Biochemist: The target is the phenylalanyl-tRNA synthetase alpha subunit from Enterococcus, possibly just one domain: MGEEYIKKIYFIEETQNIEGSYVEVKTLFVYEDKEKAFLTFQNLSKKRTPFFGLILSEYKIKASESYFYQLLKRWAHLPADFYRTMTILNYQTLAEIKM

The starting antibody Fv is: VH: EVQLVESGGGLVQPGGSLRLSCAASGFTFSDYYIHWVRQAPGKGLEWVAVVRVISDRKNYADSVKGRFTISADTSKNTAYLQMNSLRAEDTAVYYCSRSGANNNNRLDYWGQGTLVTVSS VL: DIQMTQSPSSLSASVGDRVTITCRASQDNSNLLAWYQQKPGKAPKLLIYSADTLQSGVPSRFSGSRSGTDFTLTISSLQPEDFATYYCQQHHVRRIRWTFGQGTKVEIK

In silico complex, binder last:
């Protein structure tokens, strides 16, 4: 089981709404730094098309160092179900733009 | 005091339509998700639909997708479930509930429910 | 989608007994699982959220825990008012979907 730590992690995710249903969530960026996450979200919101929405989420999680490395450095290569294994202590939506 | 009050249930024939209402009070409506959860007679709970009030993001259970539409009206602090093409298996007590921005698995307040009966 | 399987489907126990109800997810998922109590003719009532956090106003005899894909609700000393059906409910992270288990009916005696 390796040693576990607590960190706040920031996700910027793309959303789509097809036929009135929330269809898909795609991870665009994962950050440890809250201010970098907000800056990236603001920049994306200026470039976004009417085709999809954006969510910026804060997660307080508990995990091994290896798990944090995967999230922070390898997130673009992780399978979709990897994110379902997070041990979440708290989470909230910090910002959202709908389509 | 947080309250959720459902209304609009009744008897309807198969293929018919009904609109349920969920009137909210005692909290900031736009900060929440509103859910519909149903329970057929003698059966368990089934999650049906959700809307994030401020952004109008929605999702549905596969069993109702294409037939039901959830919505929220912030000027009336009320969520709705428009049910079309009703079937006998849609017969249930329909509850509304809320979940907060901080924790979406926490359906902390529920209405009393409204009965929908779909029968010839 | 993730299936939530509760066990047992029903049980009978005496006042004062320790009762354990299990909910198993068909796949690994987060700790965003809640437990609800429902008495006949009433709306469900939230007991536990985030697997192990007690909702305000819920008696301390209720507790929740997680081991892998197994989530457990424990009633340390069953009381007469605990006759009810209990449901687990999983929230799917990054998808705005919720899934209930099929329920466990607890009968006193």
């Amino acid at each position: 089981m390796g040693e576990e730590y607590i960190k706040k992690i920031y996700f910027i995710e793309e959303t789509q709404n097809i036929e009135g249903s929330y269809v898909e969530v795609k991870t665009l960026f994962v950050y440890e730094d809250k201010e970098k996450a907000f800056l990236t979200f603001q920049n994306l919101s200026k470039k976004r098309t009417p085709f999809f929405g954006l969510i910026l989420s804060e997660y307080k999680i508990k995990a091994s160092e290896s798990y944090f490395y995967q999230l922070l450095k390898r997130w673009a290569h992780l399978p979709a179900d990897f994110y379902r294994t997070m041990t979440i202590l708290n989470y909230q939506t910090l910002a959202e733009i709908k389509m | 005091e947080v309250q959720l009050v459902e209304s609009g249930g009744g008897l309807v024939q198969p293929g018919g339509s009904l609109r349920l209402s969920c009137a909210a009070s005692g909290f900031t409506f736009s900060d929440y998700y509103i859910h519909w959860v149903r329970q057929a007679p003698g059966k368990g709970l089934e999650w049906v639909a959700v809307v994030r009030v401020i952004s109008d993001r929605k999702n549905y259970a596969d069993s109702v997708k294409g037939r039901f539409t959830i919505s929220a009206d912030t000027s009336k602090n009320t969520a709705y479930l428009q049910m079309n093409s009703l079937r006998a298996e849609d017969t249930a007590v329909y509850y509304c509930s809320r979940s907060g921005a901080n924790n979406n698995n926490r359906l902390d307040y529920w209405g009393q429910g409204t009965l929908v009966t779909v029968s010839s | 989608d993730i299936q939530m399987t509760q066990s047992p489907s029903s049980l009978s126990a005496s006042v004062g007994d320790r009762v354990t109800i299990t909910c198993r997810a068909s796949q690994d998922n987060s700790n965003l699982l809640a437990w609800y109590q429902q008495k006949p003719g009433k709306a469900p009532k939230l007991l536990i959220y985030s697997a192990d956090t007690l909702q305000s106003g819920v008696p301390s005899r209720f507790s929740g825990s997680r081991s892998g894909t197994d989530f457990t609700l424990t009633i340390s000393s069953l009381q007469p008012e605990d006759f009810a059906t209990y449901y687990c409910q999983q929230h799917h992270v990054r998808r705005i979907r919720w899934t209930f288990g099929q329920g466990t009916k607890v009968e006193i005696k």

How does it sit?

Structural biologist: All structures and outcomes here are computed predictions, not measurements. Numbering is sequential along each chain; H: and L: mark the antibody's heavy and light chains, and unprefixed residues are the target's.

In CDR-H2, H:Arg52, H:Ser55 and H:Arg57 gather around Glu96, while H:Lys58 pairs backbone to backbone with Tyr22. H:Asn104, L:Leu32 and L:His91 meet Tyr91. CDR-L1 lies along Arg84 and Ile88, and CDR-L3 reaches Tyr59 and Glu13.

Biochemist: In the first round, is H:R57H favourable or unfavourable for binding?

Structural biologist: Unfavourable, by prediction. H:Arg57 lies against Thr15, Tyr22, Ile55 and Glu96, forming a salt bridge with the last. With histidine, no reliable pose emerges. Shorter and mostly neutral, it probably cannot supply that reach and charge. The starting design remains the parent sequence, our best so far.

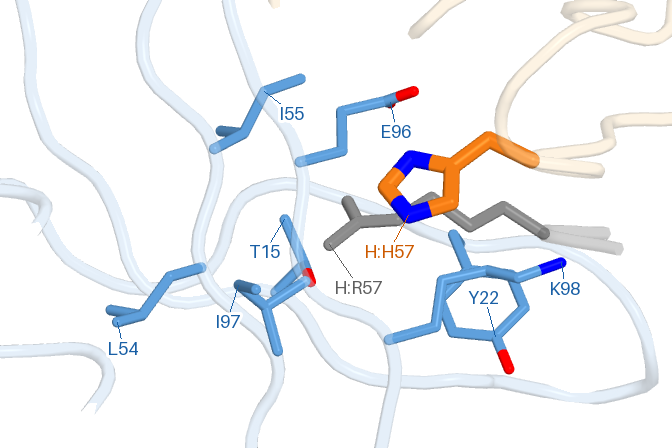
H:R57H near Tyr22, Ile55 and Glu96, with the old side chain gray, the new one orange and target residues blue. In every panel, a dashed line is a polar contact in that particular model; the text goes by what most predictions agree on, which may be fewer bonds.

Biochemist: Would H:N102I make the antibody hold on more firmly?

Structural biologist: No, about as firmly as before in the model. This CDR-H3 asparagine only grazes Asn90, Tyr91 and Gln92. Isoleucine settles against Gln92, but H:Arg57 leaves Ile55, so the changes may cancel. The replacement is not kept.

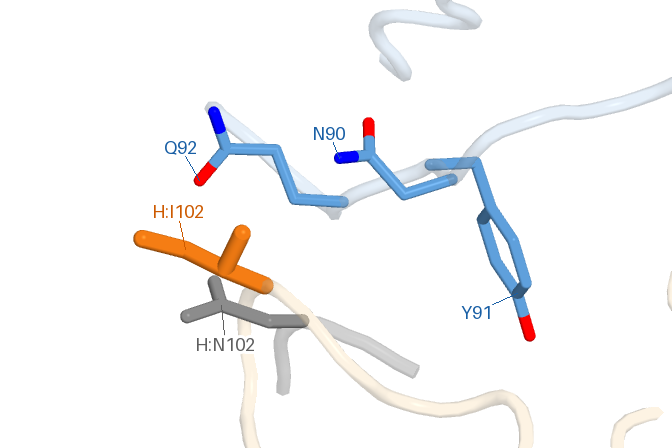
H:N102I beside Asn90, Tyr91 and Gln92.

Biochemist: Quick question: does L:R94N improve binding?

Structural biologist: No, it is predicted to bind worse. From CDR-L3, L:Arg94 forms a salt bridge with Glu13, hydrogen-bonds to Thr27 and rests on Val25 and Tyr83. Asparagine leaves the placement uncertain, perhaps because it is too small to span this patch. Arginine stays.

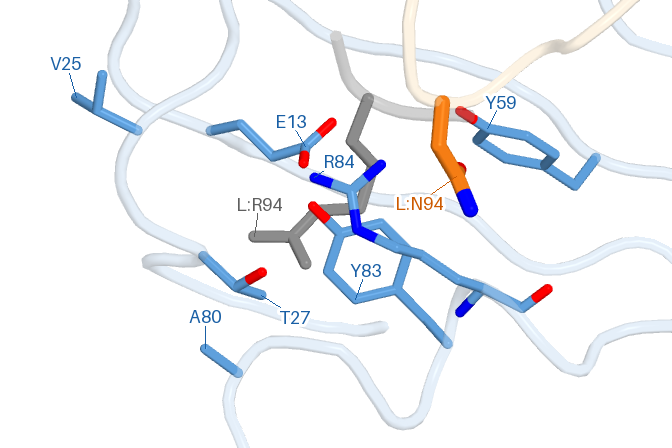
L:R94N among Glu13, Val25, Thr27 and Tyr83.

Biochemist: Does the antibody bind better with H:R57N + H:N104L?

Structural biologist: No, worse, the prediction says, and the pose is unreliable. The pair removes both the arginine that pairs with Glu96 and the CDR-H3 amide that hydrogen-bonds to Tyr91. Either loss could matter, and both replacements are dropped.

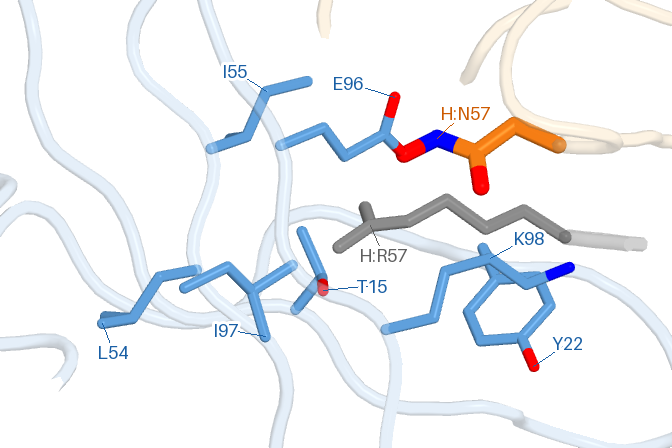
H:R57N near Thr15, Tyr22, Ile55 and Glu96.

Biochemist: What's L:V93P likely to do to binding?

Structural biologist: Likely enhance it, according to the model. Valine contacts Tyr59 and Ile88; proline keeps Tyr59 and trades Ile88 for Tyr91. Proline rings often sit well against aromatic ones, and this one may also stiffen CDR-L3 in a useful shape. It joins the parent sequence.

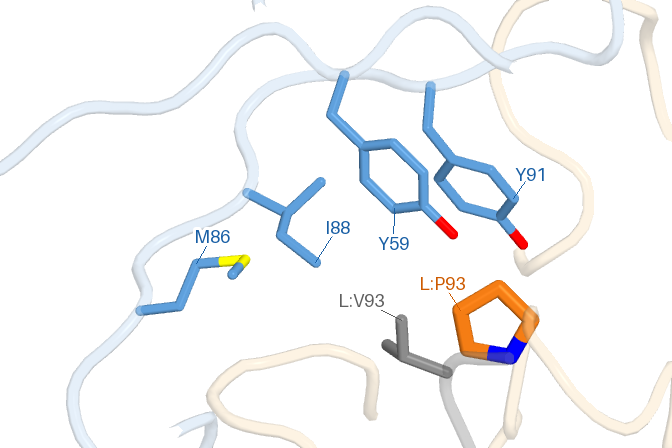
L:V93P with Tyr59, Ile88 and Tyr91.

Biochemist: What's the likely effect of L:R94K?

Structural biologist: A large predicted loss in binding. The arginine now pairs with Glu13 and hydrogen-bonds to Thr27 and Tyr83, whereas lysine yields no trustworthy pose. Positive charge alone seems insufficient; arginine's broad, flat end may be what lysine lacks. The parent sequence stands.

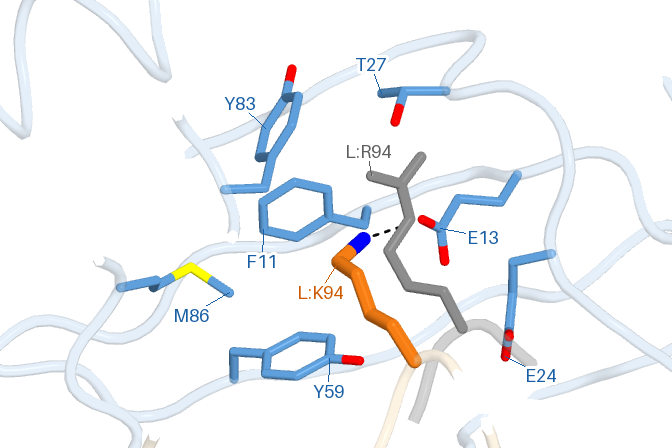
L:R94K near Glu13, Thr27 and Tyr83.

Biochemist: Is H:N59H favourable or unfavourable?

Structural biologist: Unfavourable in the model. This CDR-H2 asparagine hydrogen-bonds to Ser21 and the Tyr22 backbone. Histidine keeps the latter and touches Val23, but loses Ser21. Among other shifts, H:Asp56 meets Lys98 and H:Arg57 loses its salt bridge with Glu96. The bulkier ring may unsettle the loop, and it is not adopted.

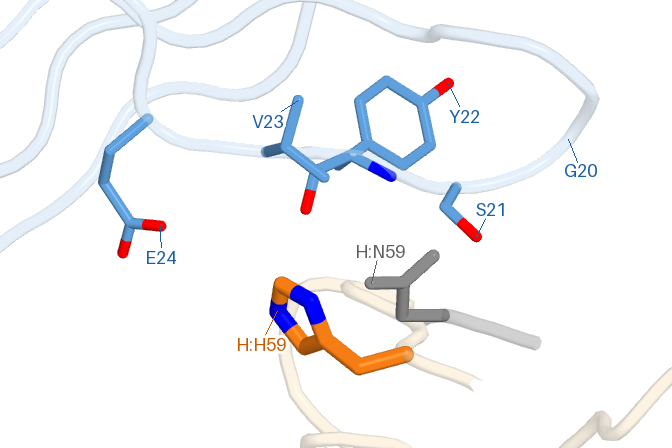
H:N59H beside Ser21, Tyr22 and Val23.

Biochemist: Would L:L32V + L:S50W give a firmer hold?

Structural biologist: No, a much weaker one is predicted, with no dependable pose. L:Leu32 nestles against Ile88 and Tyr91, while L:Ser50 in CDR-L2 has no consistent target contact. Valine may fall short, or tryptophan may crowd the interface; this round cannot separate them. Neither is kept.

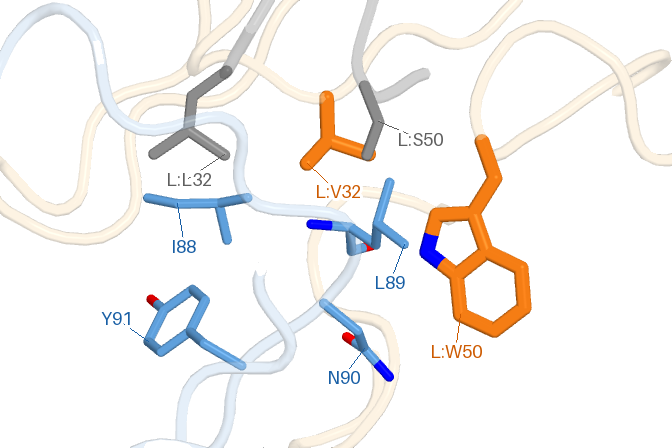
L:L32V + L:S50W near Ile88, Leu89, Asn90 and Tyr91.

Biochemist: Does L:R94V make it bind better?

Structural biologist: No, predicted binding is far worse, and the antibody finds no convincing placement. Short, branched valine has no polar group for Glu13, Thr27 or Tyr83, and probably too little reach to compensate through packing. Arginine stays again.

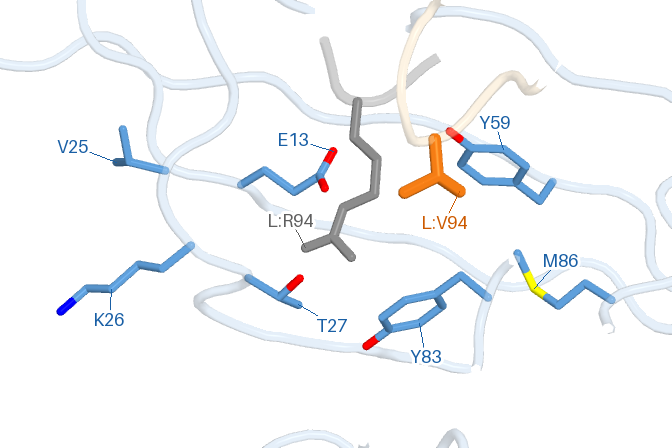
L:R94V near Glu13, Thr27 and Tyr83.

Biochemist: Is binding better with H:N105S?

Structural biologist: No, it is predicted to be about the same. The backbone of H:Asn105 hydrogen-bonds to Tyr91. Serine makes no lasting contact, and L:His91 also slips off Tyr91, so these contacts apparently contribute little. The parent sequence is unchanged.

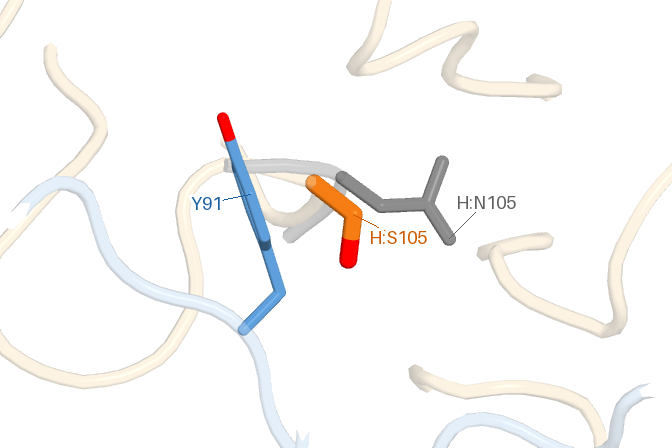
H:N105S beside Tyr91.

Biochemist: What's L:I96L likely to do?

Structural biologist: Likely enhance binding, the model says. Isoleucine in this CDR-L3 position only brushes Tyr22. Leucine packs against it, and the L:Arg94 backbone gains a hydrogen bond to the same residue. The two side chains are similar in size, so moving the branch outward presumably improves the fit. Leucine is carried forward.

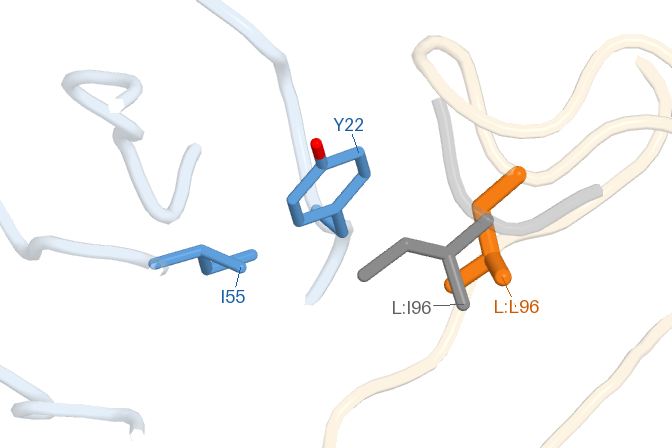
L:I96L with Tyr22 and Ile55.

Biochemist: What's the likely effect of H:A101E?

Structural biologist: A predicted gain in binding. Alanine in CDR-H3 hardly reaches Tyr91 and Gln92. Glutamate lies along both and against Thr93, hydrogen-bonding to that threonine's side chain and backbone. Its length and carboxylate seem to suit this polar strand, outweighing the packing that H:Asn104 loses on Tyr91. It enters the parent sequence.

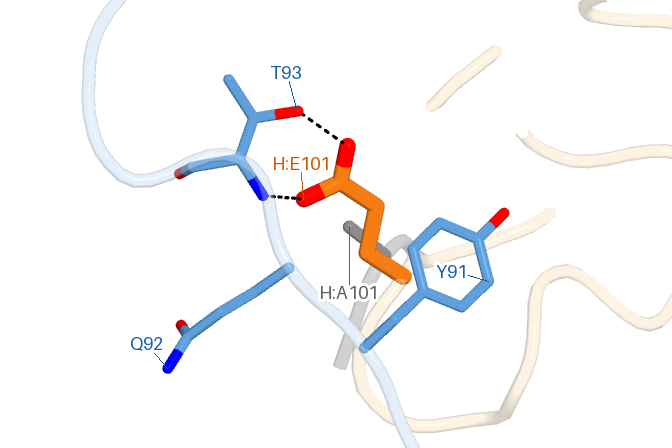
H:A101E along Tyr91, Gln92 and Thr93.

Biochemist: Is H:N104S favourable or unfavourable?

Structural biologist: Strongly unfavourable, by prediction. H:Asn104 now hydrogen-bonds to the Leu89 backbone. Serine bonds to Tyr91 instead, while H:Glu101 loses its packing on Tyr91 and Gln92 and its bond to the Thr93 backbone. The asparagine may therefore position CDR-H3 for its neighbour, and it is retained.

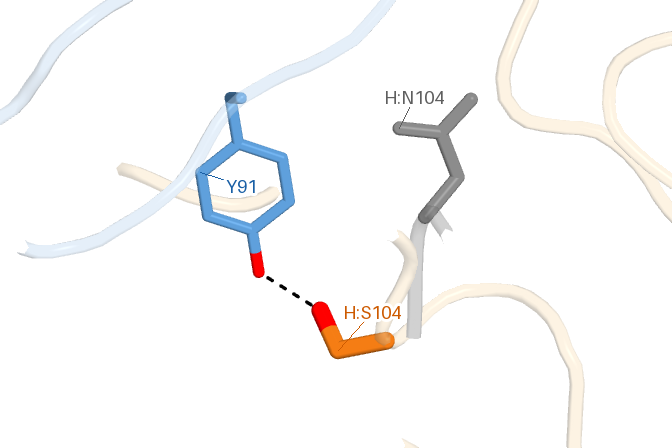
H:N104S beside Tyr91, with the old antibody laid onto the new pose.

Biochemist: Would it hold more firmly with H:S55T + H:E101G?

Structural biologist: No, far less firmly in the model. Threonine preserves serine's contacts with Glu96 but loses a backbone hydrogen bond to Lys98. Glycine gives up glutamate's packing and hydrogen bonds, merely skimming Gln92 and Thr93. H:Arg57 also loses Ile55 and Thr93, and H:Asn104 loses Leu89. Given the gain from H:A101E, removing glutamate is a plausible cause, but threonine's share is unknown. Both are discarded.

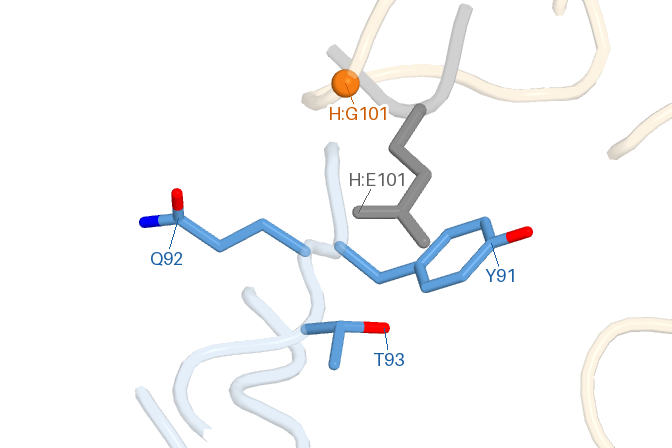
H:E101G beside Tyr91, Gln92 and Thr93.

Biochemist: Does H:N104Y improve binding?

Structural biologist: No, predicted binding falls sharply. Tyrosine loses the bond to the Leu89 backbone and scarcely touches Asn90, while H:Glu101 comes off Tyr91. New contacts from L:Asp28 to Tyr83 and Arg84 do not compensate. With both a smaller and a larger residue failing, asparagine's particular geometry seems to matter. It stays.

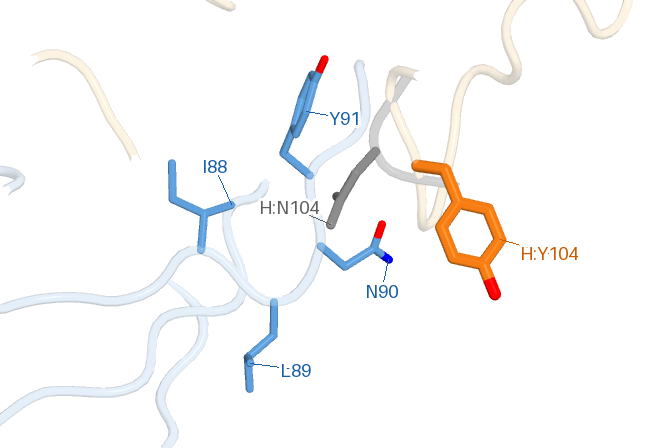
H:N104Y near Leu89, Asn90 and Tyr91.

Biochemist: Does the antibody bind better with L:N29M + L:R94Y?

Structural biologist: Yes, better, according to the prediction. In CDR-L1, asparagine grazes Tyr83, and methionine only grazes Thr85. L:Arg94 by now has salt bridges with Glu13 and Glu24, hydrogen bonds to Thr27 and Tyr22, and packing on Phe11, Glu24 and Tyr59. Tyrosine simply packs against Glu24 and Arg84. Meanwhile H:Arg57 gains a salt bridge with Glu24 and H:Asn59 engages Ser21 and Val23, though H:Asn105 and L:His91 lose contacts with Tyr91.

These contacts do not clearly explain the gain, and neither replacement can take sole credit. Tyrosine shares a large, flat group with arginine, which may be what asparagine, lysine and valine lack. Both replacements join the parent sequence.

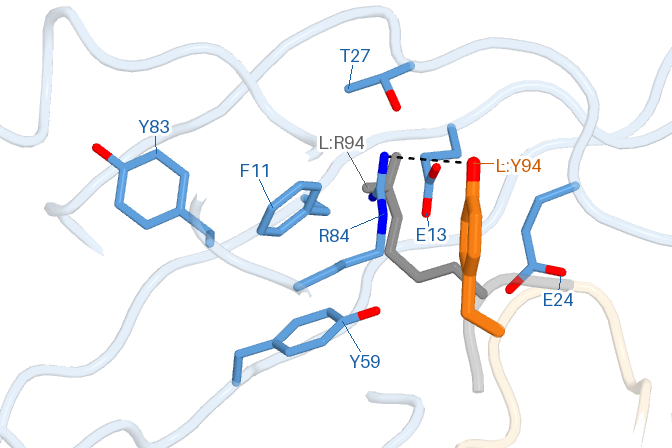
L:R94Y among Glu13, Glu24, Tyr59 and Arg84.

Biochemist: Which design is best overall?

Structural biologist: The one carrying H:A101E + L:N29M + L:V93P + L:R94Y + L:I96L. It is predicted to bind far better than the start, and its interface is modelled with confidence.

Its sequence is: VH: EVQLVESGGGLVQPGGSLRLSCAASGFTFSDYYIHWVRQAPGKGLEWVAVVRVISDRKNYADSVKGRFTISADTSKNTAYLQMNSLRAEDTAVYYCSRSGENNNNRLDYWGQGTLVTVSS VL: DIQMTQSPSSLSASVGDRVTITCRASQDMSNLLAWYQQKPGKAPKLLIYSADTLQSGVPSRFSGSRSGTDFTLTISSLQPEDFATYYCQQHHPYRLRWTFGQGTKVEIK

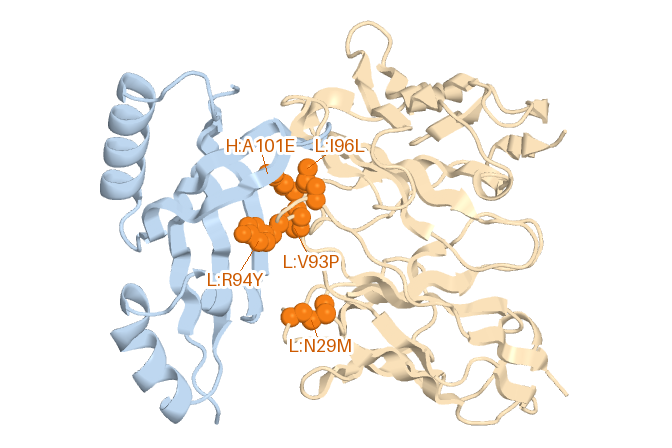
The whole final complex, with the target pale blue, the antibody pale orange and the side chains that differ from the start as orange spheres.

Biochemist: So what does this target want from a binder?

Structural biologist: The predictions favour long, positive side chains facing its acidic residues: H:Arg52 and H:Arg57 at Glu96, with H:Arg57 also reaching Glu24. Along the Ser21 to Val25 strand, they favour backbone hydrogen bonds from H:Lys58 and L:Arg95, a compact amide at H:Asn59 and a nonpolar fit from L:Leu96, which ends up against Val23.

From Ile88 to Thr93, they favour a long hydrogen-bond acceptor, H:Glu101, at Thr93, and the amide of H:Asn104 at the Leu89 backbone. L:Pro93 on Tyr91 and L:Leu32 on Ile88 add nonpolar packing. L:94 seems to need a large, flat side chain, either arginine or, alongside L:Met29, tyrosine.

The changes to avoid are shortening H:Arg57, stripping back H:Glu101, putting histidine at H:59, swapping H:Asn104 for serine or tyrosine, placing asparagine, lysine or valine at L:94, and combining L:L32V with L:S50W. The replacements tried at H:102 and H:105 make little predicted difference.